Design review of a minibinder against the copper chaperone PCu(A)C

The target was the copper chaperone PCu(A)C from an unclassified member of the Oceanospirillaceae. Its sequence, which may be one domain of the protein: MKTKLCLIFSLFCSTYASAGLDIDQGYVRAVPPGKMMSAAFMHLSNNTGQTITLIGGTSPNVKAIEVHNHSMVNGVMKMVRIPGLSIEPGKTVILKPGGLHLMLIGLKRKLNKGESFSFNLQFKNIPAQSIDLPVKSLIAP

The site spanned several target strands, rich in methionine and histidine, and the proline-bearing loops beside them. The starting design was a 76-residue minibinder that met this surface mainly with four strands: QLNLEDLGFLVESFGYSTDDIDIYFYFLYRKKTGEIYTLIRIVRDGKSRFELYPEDGENYTEFTSLSDVKEYLRNQ

Predicted starting complex, target first:
Amino acid sequence: MKTKLCLIFSLFCSTYASAGLDIDQGYVRAVPPGKMMSAAFMHLSNNTGQTITLIGGTSPNVKAIEVHNHSMVNGVMKMVRIPGLSIEPGKTVILKPGGLHLMLIGLKRKLNKGESFSFNLQFKNIPAQSIDLPVKSLIAP
Amino acid sequence: QLNLEDLGFLVESFGYSTDDIDIYFYFLYRKKTGEIYTLIRIVRDGKSRFELYPEDGENYTEFTSLSDVKEYLRNQ
Repeated sequence: MKTKLCLIFSLFCSTYASAGLDIDQGYVRAVPPGKMMSAAFMHLSNNTGQTITLIGGTSPNVKAIEVHNHSMVNGVMKMVRIPGLSIEPGKTVILKPGGLHLMLIGLKRKLNKGESFSFNLQFKNIPAQSIDLPVKSLIAP
Repeated sequence: QLNLEDLGFLVESFGYSTDDIDIYFYFLYRKKTGEIYTLIRIVRDGKSRFELYPEDGENYTEFTSLSDVKEYLRNQ
């Protein structure tokens, strides 16, 4: 019993390096020229055996990428950074307008519709994940 | 909540807040015509200022009240 439990734990540790995060329906919002911030939205599905914690992102084209949410602060709706977004095994977290999102802060170039924006998602407990998202200006169906 | 949906828009938004300033982006799609605007609300010292951008434009119309923004959009 004790030996089998140790072997199971070692096997789980060995498998934590496996990919199992699915990212879909992602996009970056086009903003007017000269604006230095935007947002990215996506669905994050955790198909691993462990909780995955998103802490932000990086790109050479932006100063910072942070996880933000709407929060009521003293009766006023504010956008606030959260230090980590946990995704439980088998769960999907949705980053959407009016909700959880990735905030792109300090854009170093214009975000024009029809372009792609590449960045790395940063996690507390798995390797960074490279993604490439379309830049959208339309919200129509 | 600006209630621009009452003027026939789909609205997508996000914002950024600091100790000194709040900035809100509203992406507006007029369902009937397909017109697109970006409305930016800047809040400093409890006062709001609005910039309304047409699609792909660098030029904007400035307002100091939401009611003036709504009247402008209604007349477009």

All structures and binding outcomes here were predicted by computer, and none was measured. Each candidate was made from the working design, the best so far, and compared with it.

The first candidate, Y29L, was predicted to weaken binding sharply. Tyr29, on the binder's second strand, had rested against target Ile139 and Ala140, and with leucine the binder could not be placed reliably. The shorter, branched side chain may have failed to reach that loop.

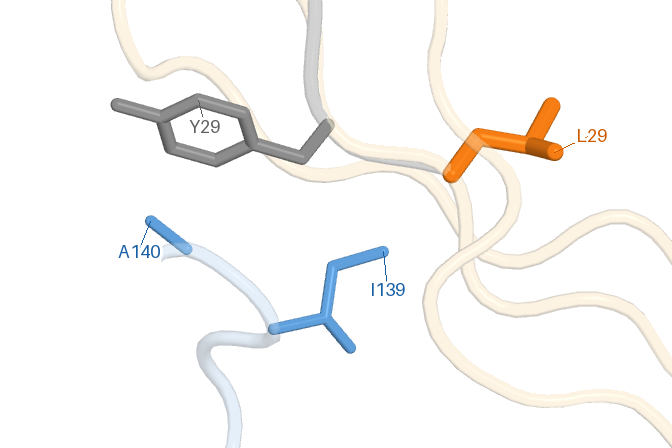
Y29L beside target Ile139 and Ala140, with the old side chain in gray, the new one in orange and target residues in blue. Only one of the repeated predictions is pictured each time, with dashes for its possible hydrogen bonds; the text follows the consensus of the predictions, so the two can differ.

I23S, on the same strand, was expected to hurt badly. Binder Ile23 had packed against target Met37, and the serine version had no dependable binding mode. A small polar group probably covered the methionine poorly.

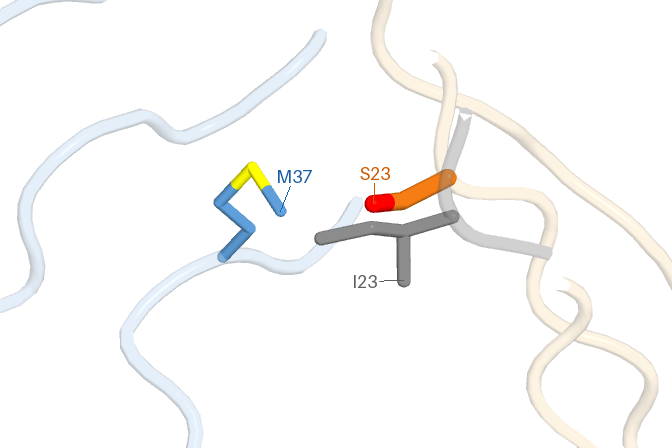
I23S with target Met37.

With S13P, affinity was expected to fall steeply. Ser13, on the binder's first strand, had only grazed target Pro97 and Gly98, so lost contacts hardly explained why the complex became uncertain. Proline lacks a backbone NH and restricts the chain, which may have distorted the strand.

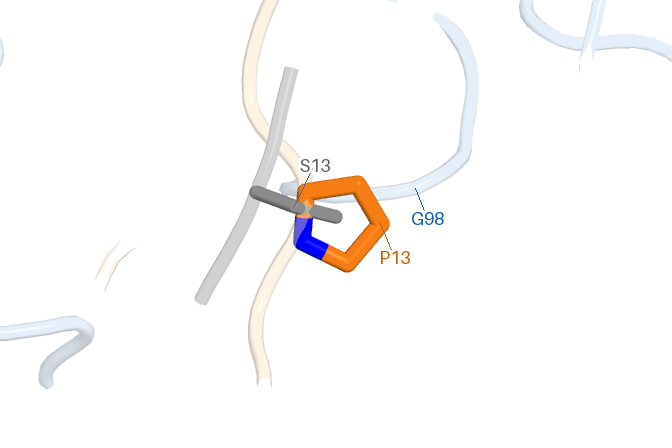
S13P with target Gly98.

The neighbouring swap F14I was predicted to weaken binding. Binder Phe14 had sat among target Arg29, Ser38, Ala39, Phe41 and Met103, whereas isoleucine gave no trustworthy arrangement. A broad, flat ring likely filled this patch better than a smaller branched group.

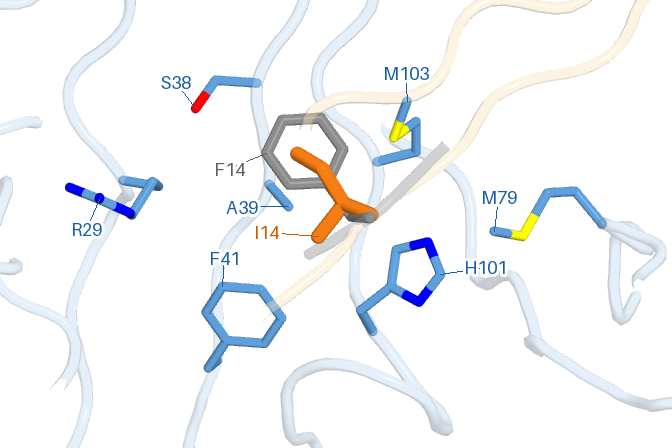
F14I among target Arg29, Ser38, Ala39, Phe41 and Met103.

Y53W, on the fourth strand, left predicted binding about the same. Tryptophan kept the tyrosine's contacts with target Pro32 and Lys35 and added Pro33. Binder Tyr24 also gained target Met79, but binder Glu58 lost Pro33, so the changes may have cancelled. The swap was not adopted.

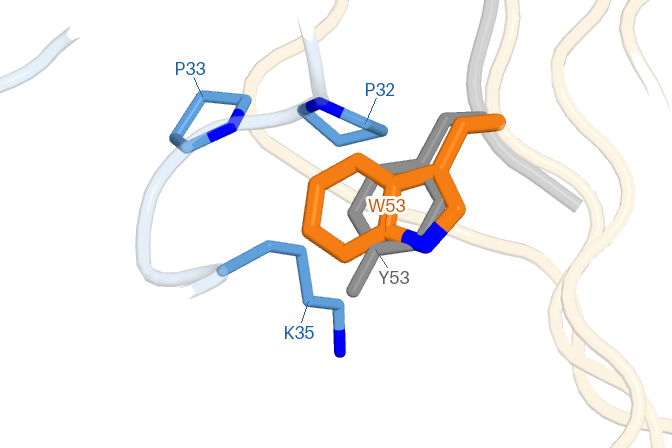
Y53W against target Pro32, Pro33 and Lys35.

Y16L was expected to make little difference. Tyr16, on the binder's first strand, had touched target Met37, His68, Met103 and Ile105, and leucine retained only Met37. New contacts may have compensated: binder Phe14 packed against target His101, the backbone of binder Gly15 hydrogen-bonded to that histidine, and binder Ser17 met target Lys78. The working design kept tyrosine.

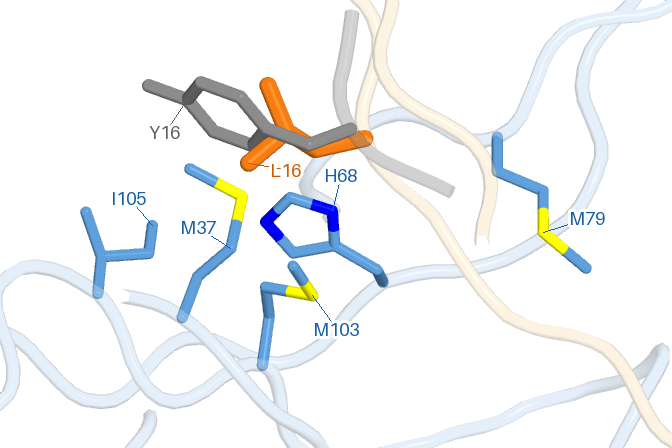
Y16L near target Met37, His68, Met103 and Ile105.

Together, S17Q, Y53W and D56E were predicted to weaken binding greatly. Binder Ser17 had hydrogen-bonded to the backbone of target Met79, Tyr53 had lain on target Pro32 and Lys35, and Asp56 had formed a salt bridge with target Lys113. No reliable complex emerged. Since Y53W alone had been neutral, suspicion fell on the longer side chains at 17 and 56, though neither was isolated.

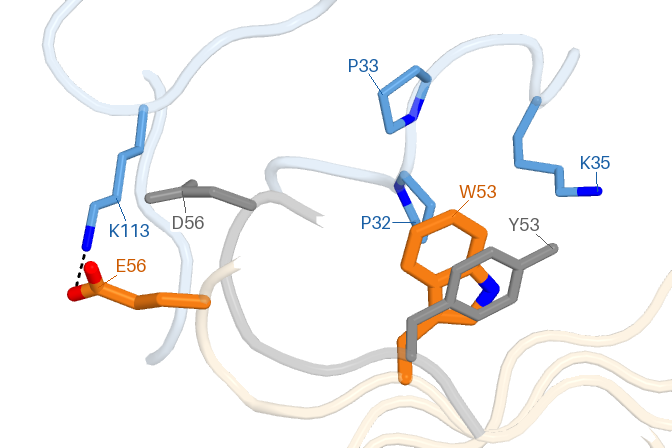
Y53W and D56E with target Pro32, Pro33, Lys35 and Lys113.

A candidate carrying L10W, G15N and F27I was expected to reduce affinity severely. Binder Leu10 had contacted target Ile139, Gly15 had skimmed target Met79, His101 and Met103, and Phe27 had covered target Arg29 and Val31. The new placement was uncertain, and added bulk at 10 or 15 could not be separated from loss of the ring at 27.

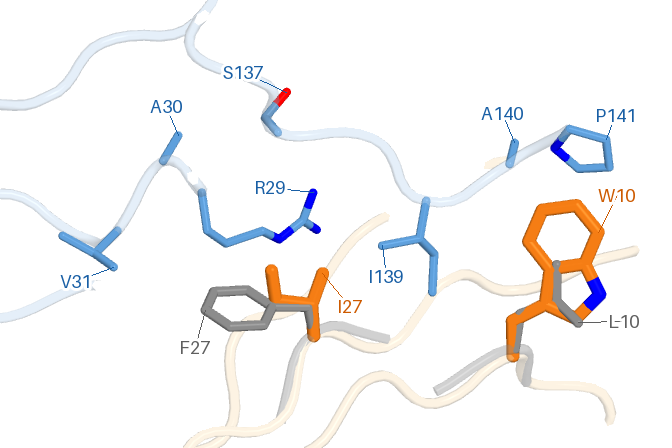
F27I and L10W near target Arg29, Val31 and Ile139.

F25D was expected to hurt considerably. On the binder's second strand, Phe25 had packed against target Val31, Lys35 and Met37, while aspartate yielded no convincing fit. Despite the nearby lysine, a charge was probably costly against this largely nonpolar surface.

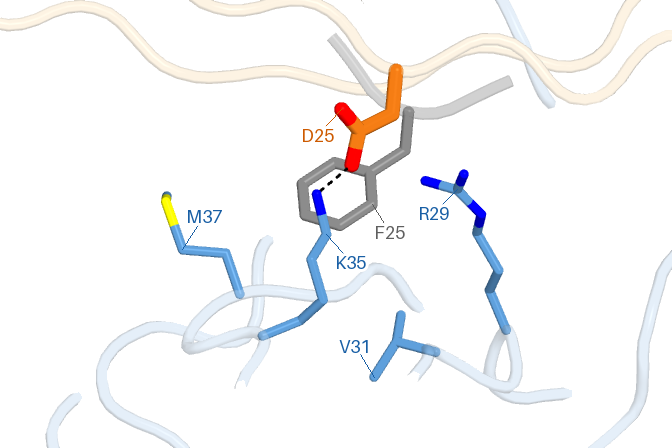
F25D with target Arg29, Val31, Lys35 and Met37.

Much weaker binding was predicted for G15Y. Binder Gly15 had made only glancing contact with target Met79, His101 and Met103, and tyrosine left the binder's position unresolved. There may have been no room for a large side chain. The starting sequence remained the working design.

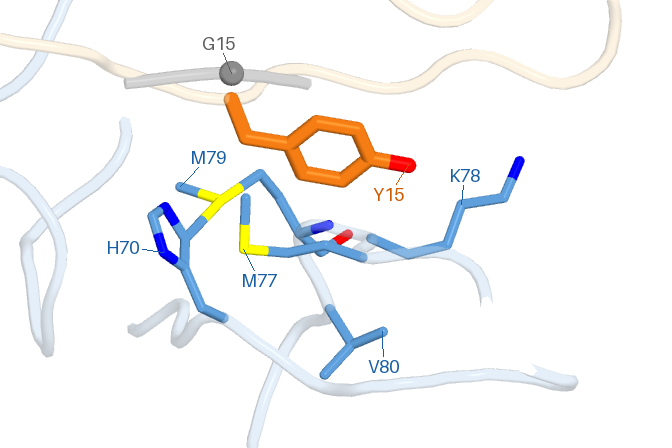
G15Y laid onto the earlier design's pose, near target His70, Met77, Lys78 and Met79.

S13F was predicted to strengthen binding and became the working design. Where serine had scarcely reached the target, phenylalanine packed against target Met77 and Gly98, and its backbone hydrogen-bonded to that of Gly98. Aromatic rings pair well with methionine, and this gain apparently outweighed a lost hydrogen bond between binder Glu12 and target Tyr27.

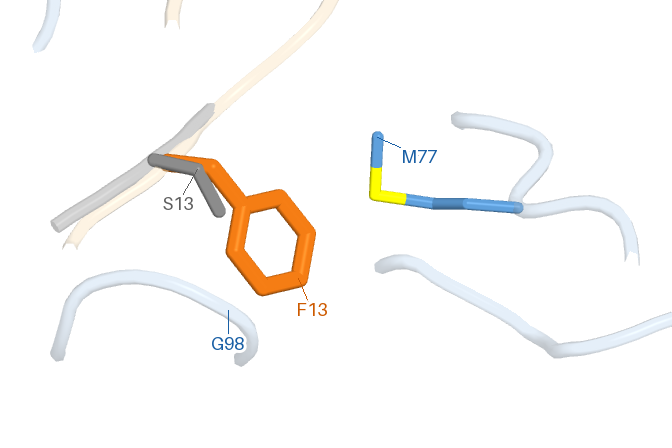
S13F against target Met77 and Gly98.

The pair T18S and Y53W was expected to enhance affinity, and both were carried forward. Binder position 18 made no lasting target contact with either residue. Tyr53 by now touched only target Pro32, whereas tryptophan spanned Pro32, Pro33 and Lys35, with binder Glu58 again losing Pro33. A larger ring plausibly suited the prolines, but its earlier neutral result left the credit unsettled.

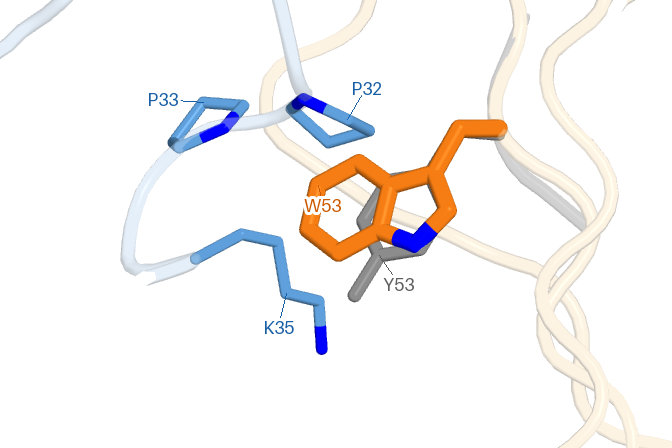
Y53W beside target Pro32, Pro33 and Lys35.

Combining F14L with E55I was predicted to weaken binding drastically, and the candidate was dropped. It removed both the ring seated by target Phe41 and Met103 and the salt bridge from binder Glu55 to target Lys113, leaving no credible complex. The result echoed F14I, although the lost charge could also have mattered.

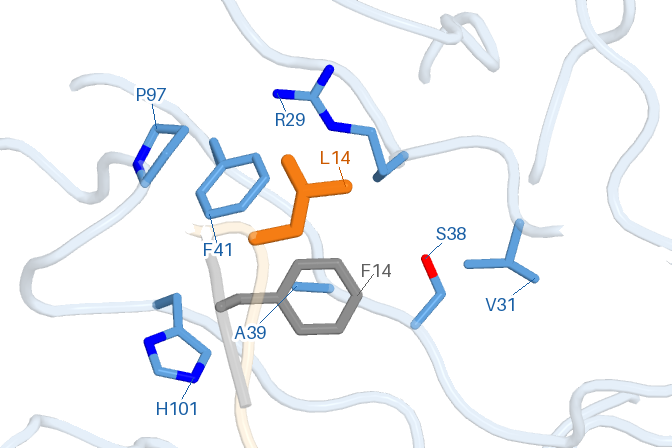
F14L laid onto the earlier design's pose, among target Arg29, Ser38, Ala39 and Phe41.

F27T was expected to help and joined the working design. Binder Phe27 had simply leaned on target Arg29, but threonine hydrogen-bonded to it, as binder Thr38 now did too. Binder Glu12 lost its salt bridge to that arginine, and binder Ile36 lost contact with target Leu138. The two threonines may have served the arginine's polar end better than the earlier arrangement.

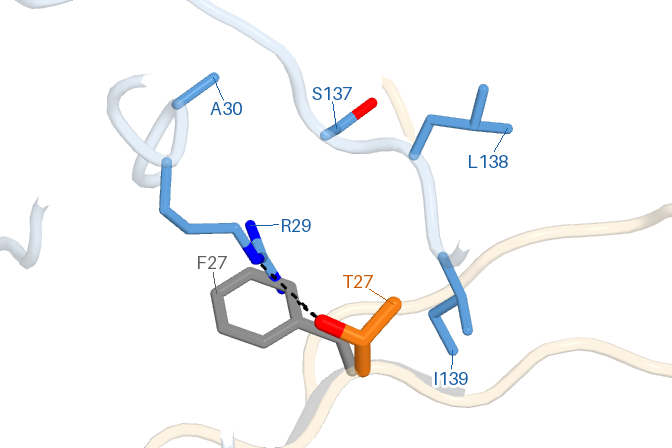
F27T with target Arg29, Ser137 and Leu138.

Stronger binding was predicted for Y24F, G57A and Y60P together, so all three were kept. Binder Tyr24 had hydrogen-bonded to the backbone of target Met77, while phenylalanine packed against Met77 and Met79. In the binder's loop, position 57 still only brushed target Pro33, and position 60 still had no steady partner. Binder Phe25 lost target Val31 and Lys35, and binder Asp56 lost its bridge to target Lys113. Better methionine packing or a stiffer loop could have been responsible, but no swap was tested alone.

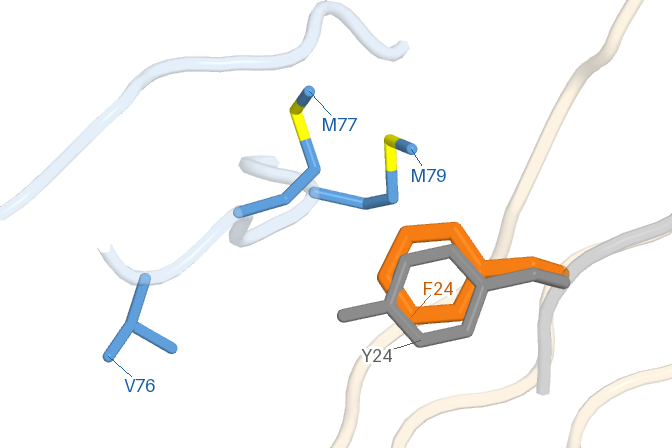
Y24F near target Val76, Met77 and Met79.

F13S, D22S and A57S were jointly expected to reduce affinity and were not retained. Binder Ser13 preserved the backbone hydrogen bond to target Gly98 but lost the ring's packing. Binder Asp22 had packed against target Lys78 and formed a salt bridge with it, whereas serine hardly reached it. Position 57 stayed at the fringe of target Pro33, making the first two swaps the likelier causes.

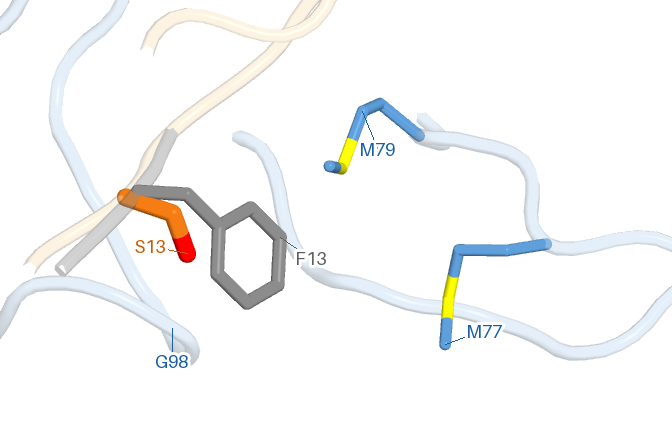
F13S with target Met77, Met79 and Gly98.

The combination of F13A, S17N and W53Y was expected to hurt greatly and was set aside. Binder Ala13 kept the backbone bond to target Gly98 without the packing, Asn17 matched serine's contacts with target Met79, and Tyr53 held only target Pro32. Binder Phe24 also lost Met79, although binder Phe25 regained target Val31 and Lys35, and binder Tyr29 regained target Ile139. Reduced aromatic coverage was a plausible cause, but a cost from asparagine could not be excluded.

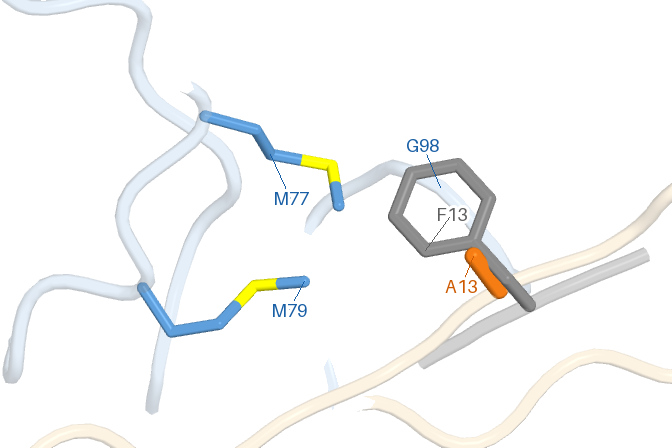
F13A with target Met77, Met79 and Gly98.

The best design overall carried S13F, T18S, Y24F, F27T, Y53W, G57A and Y60P, and was predicted to bind far more strongly than the start, with a confidently modelled interface. Its sequence: QLNLEDLGFLVEFFGYSSDDIDIFFYTLYRKKTGEIYTLIRIVRDGKSRFELWPEDAENPTEFTSLSDVKEYLRNQ

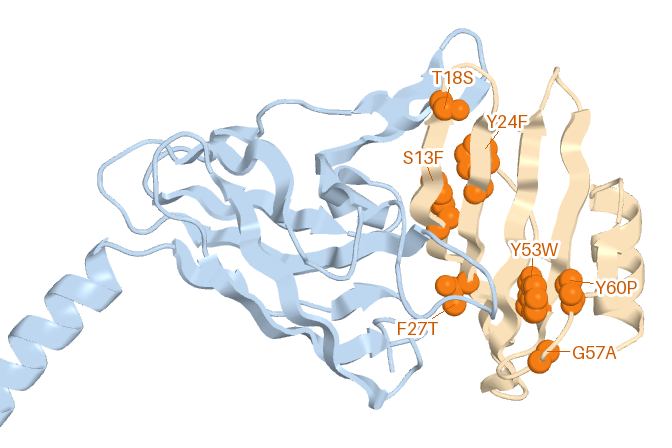
The final complex, with the target in pale blue, the binder in pale orange and side chains that differ from the start as orange spheres.

The predictions favored a binder that covered this target's nonpolar surface with rings and other hydrophobic groups. That meant Phe14 in the patch around target Phe41 and Met103, Phe13 and Phe24 over the target's Met77 and Met79 region, Ile23 and Phe25 on target Met37, and Tyr29 by the target's Leu138 loop. Binder Trp53 covered target Pro32 and Pro33, though its separate benefit was unproven, and position 16 accepted either tyrosine or leucine.

Among polar contacts, the predictions favored threonine at binder position 27, facing target Arg29. The best design also retained Ser17 against the backbone of target Met79, and acidic residues at 22, 51 and 55 opposite target Lys78, Lys35 and Lys113, respectively. The predictions argued against proline at binder position 13, a bulky residue at 15, aliphatic replacements for the rings at 14 and 29, and small polar or charged groups at 23 and 25.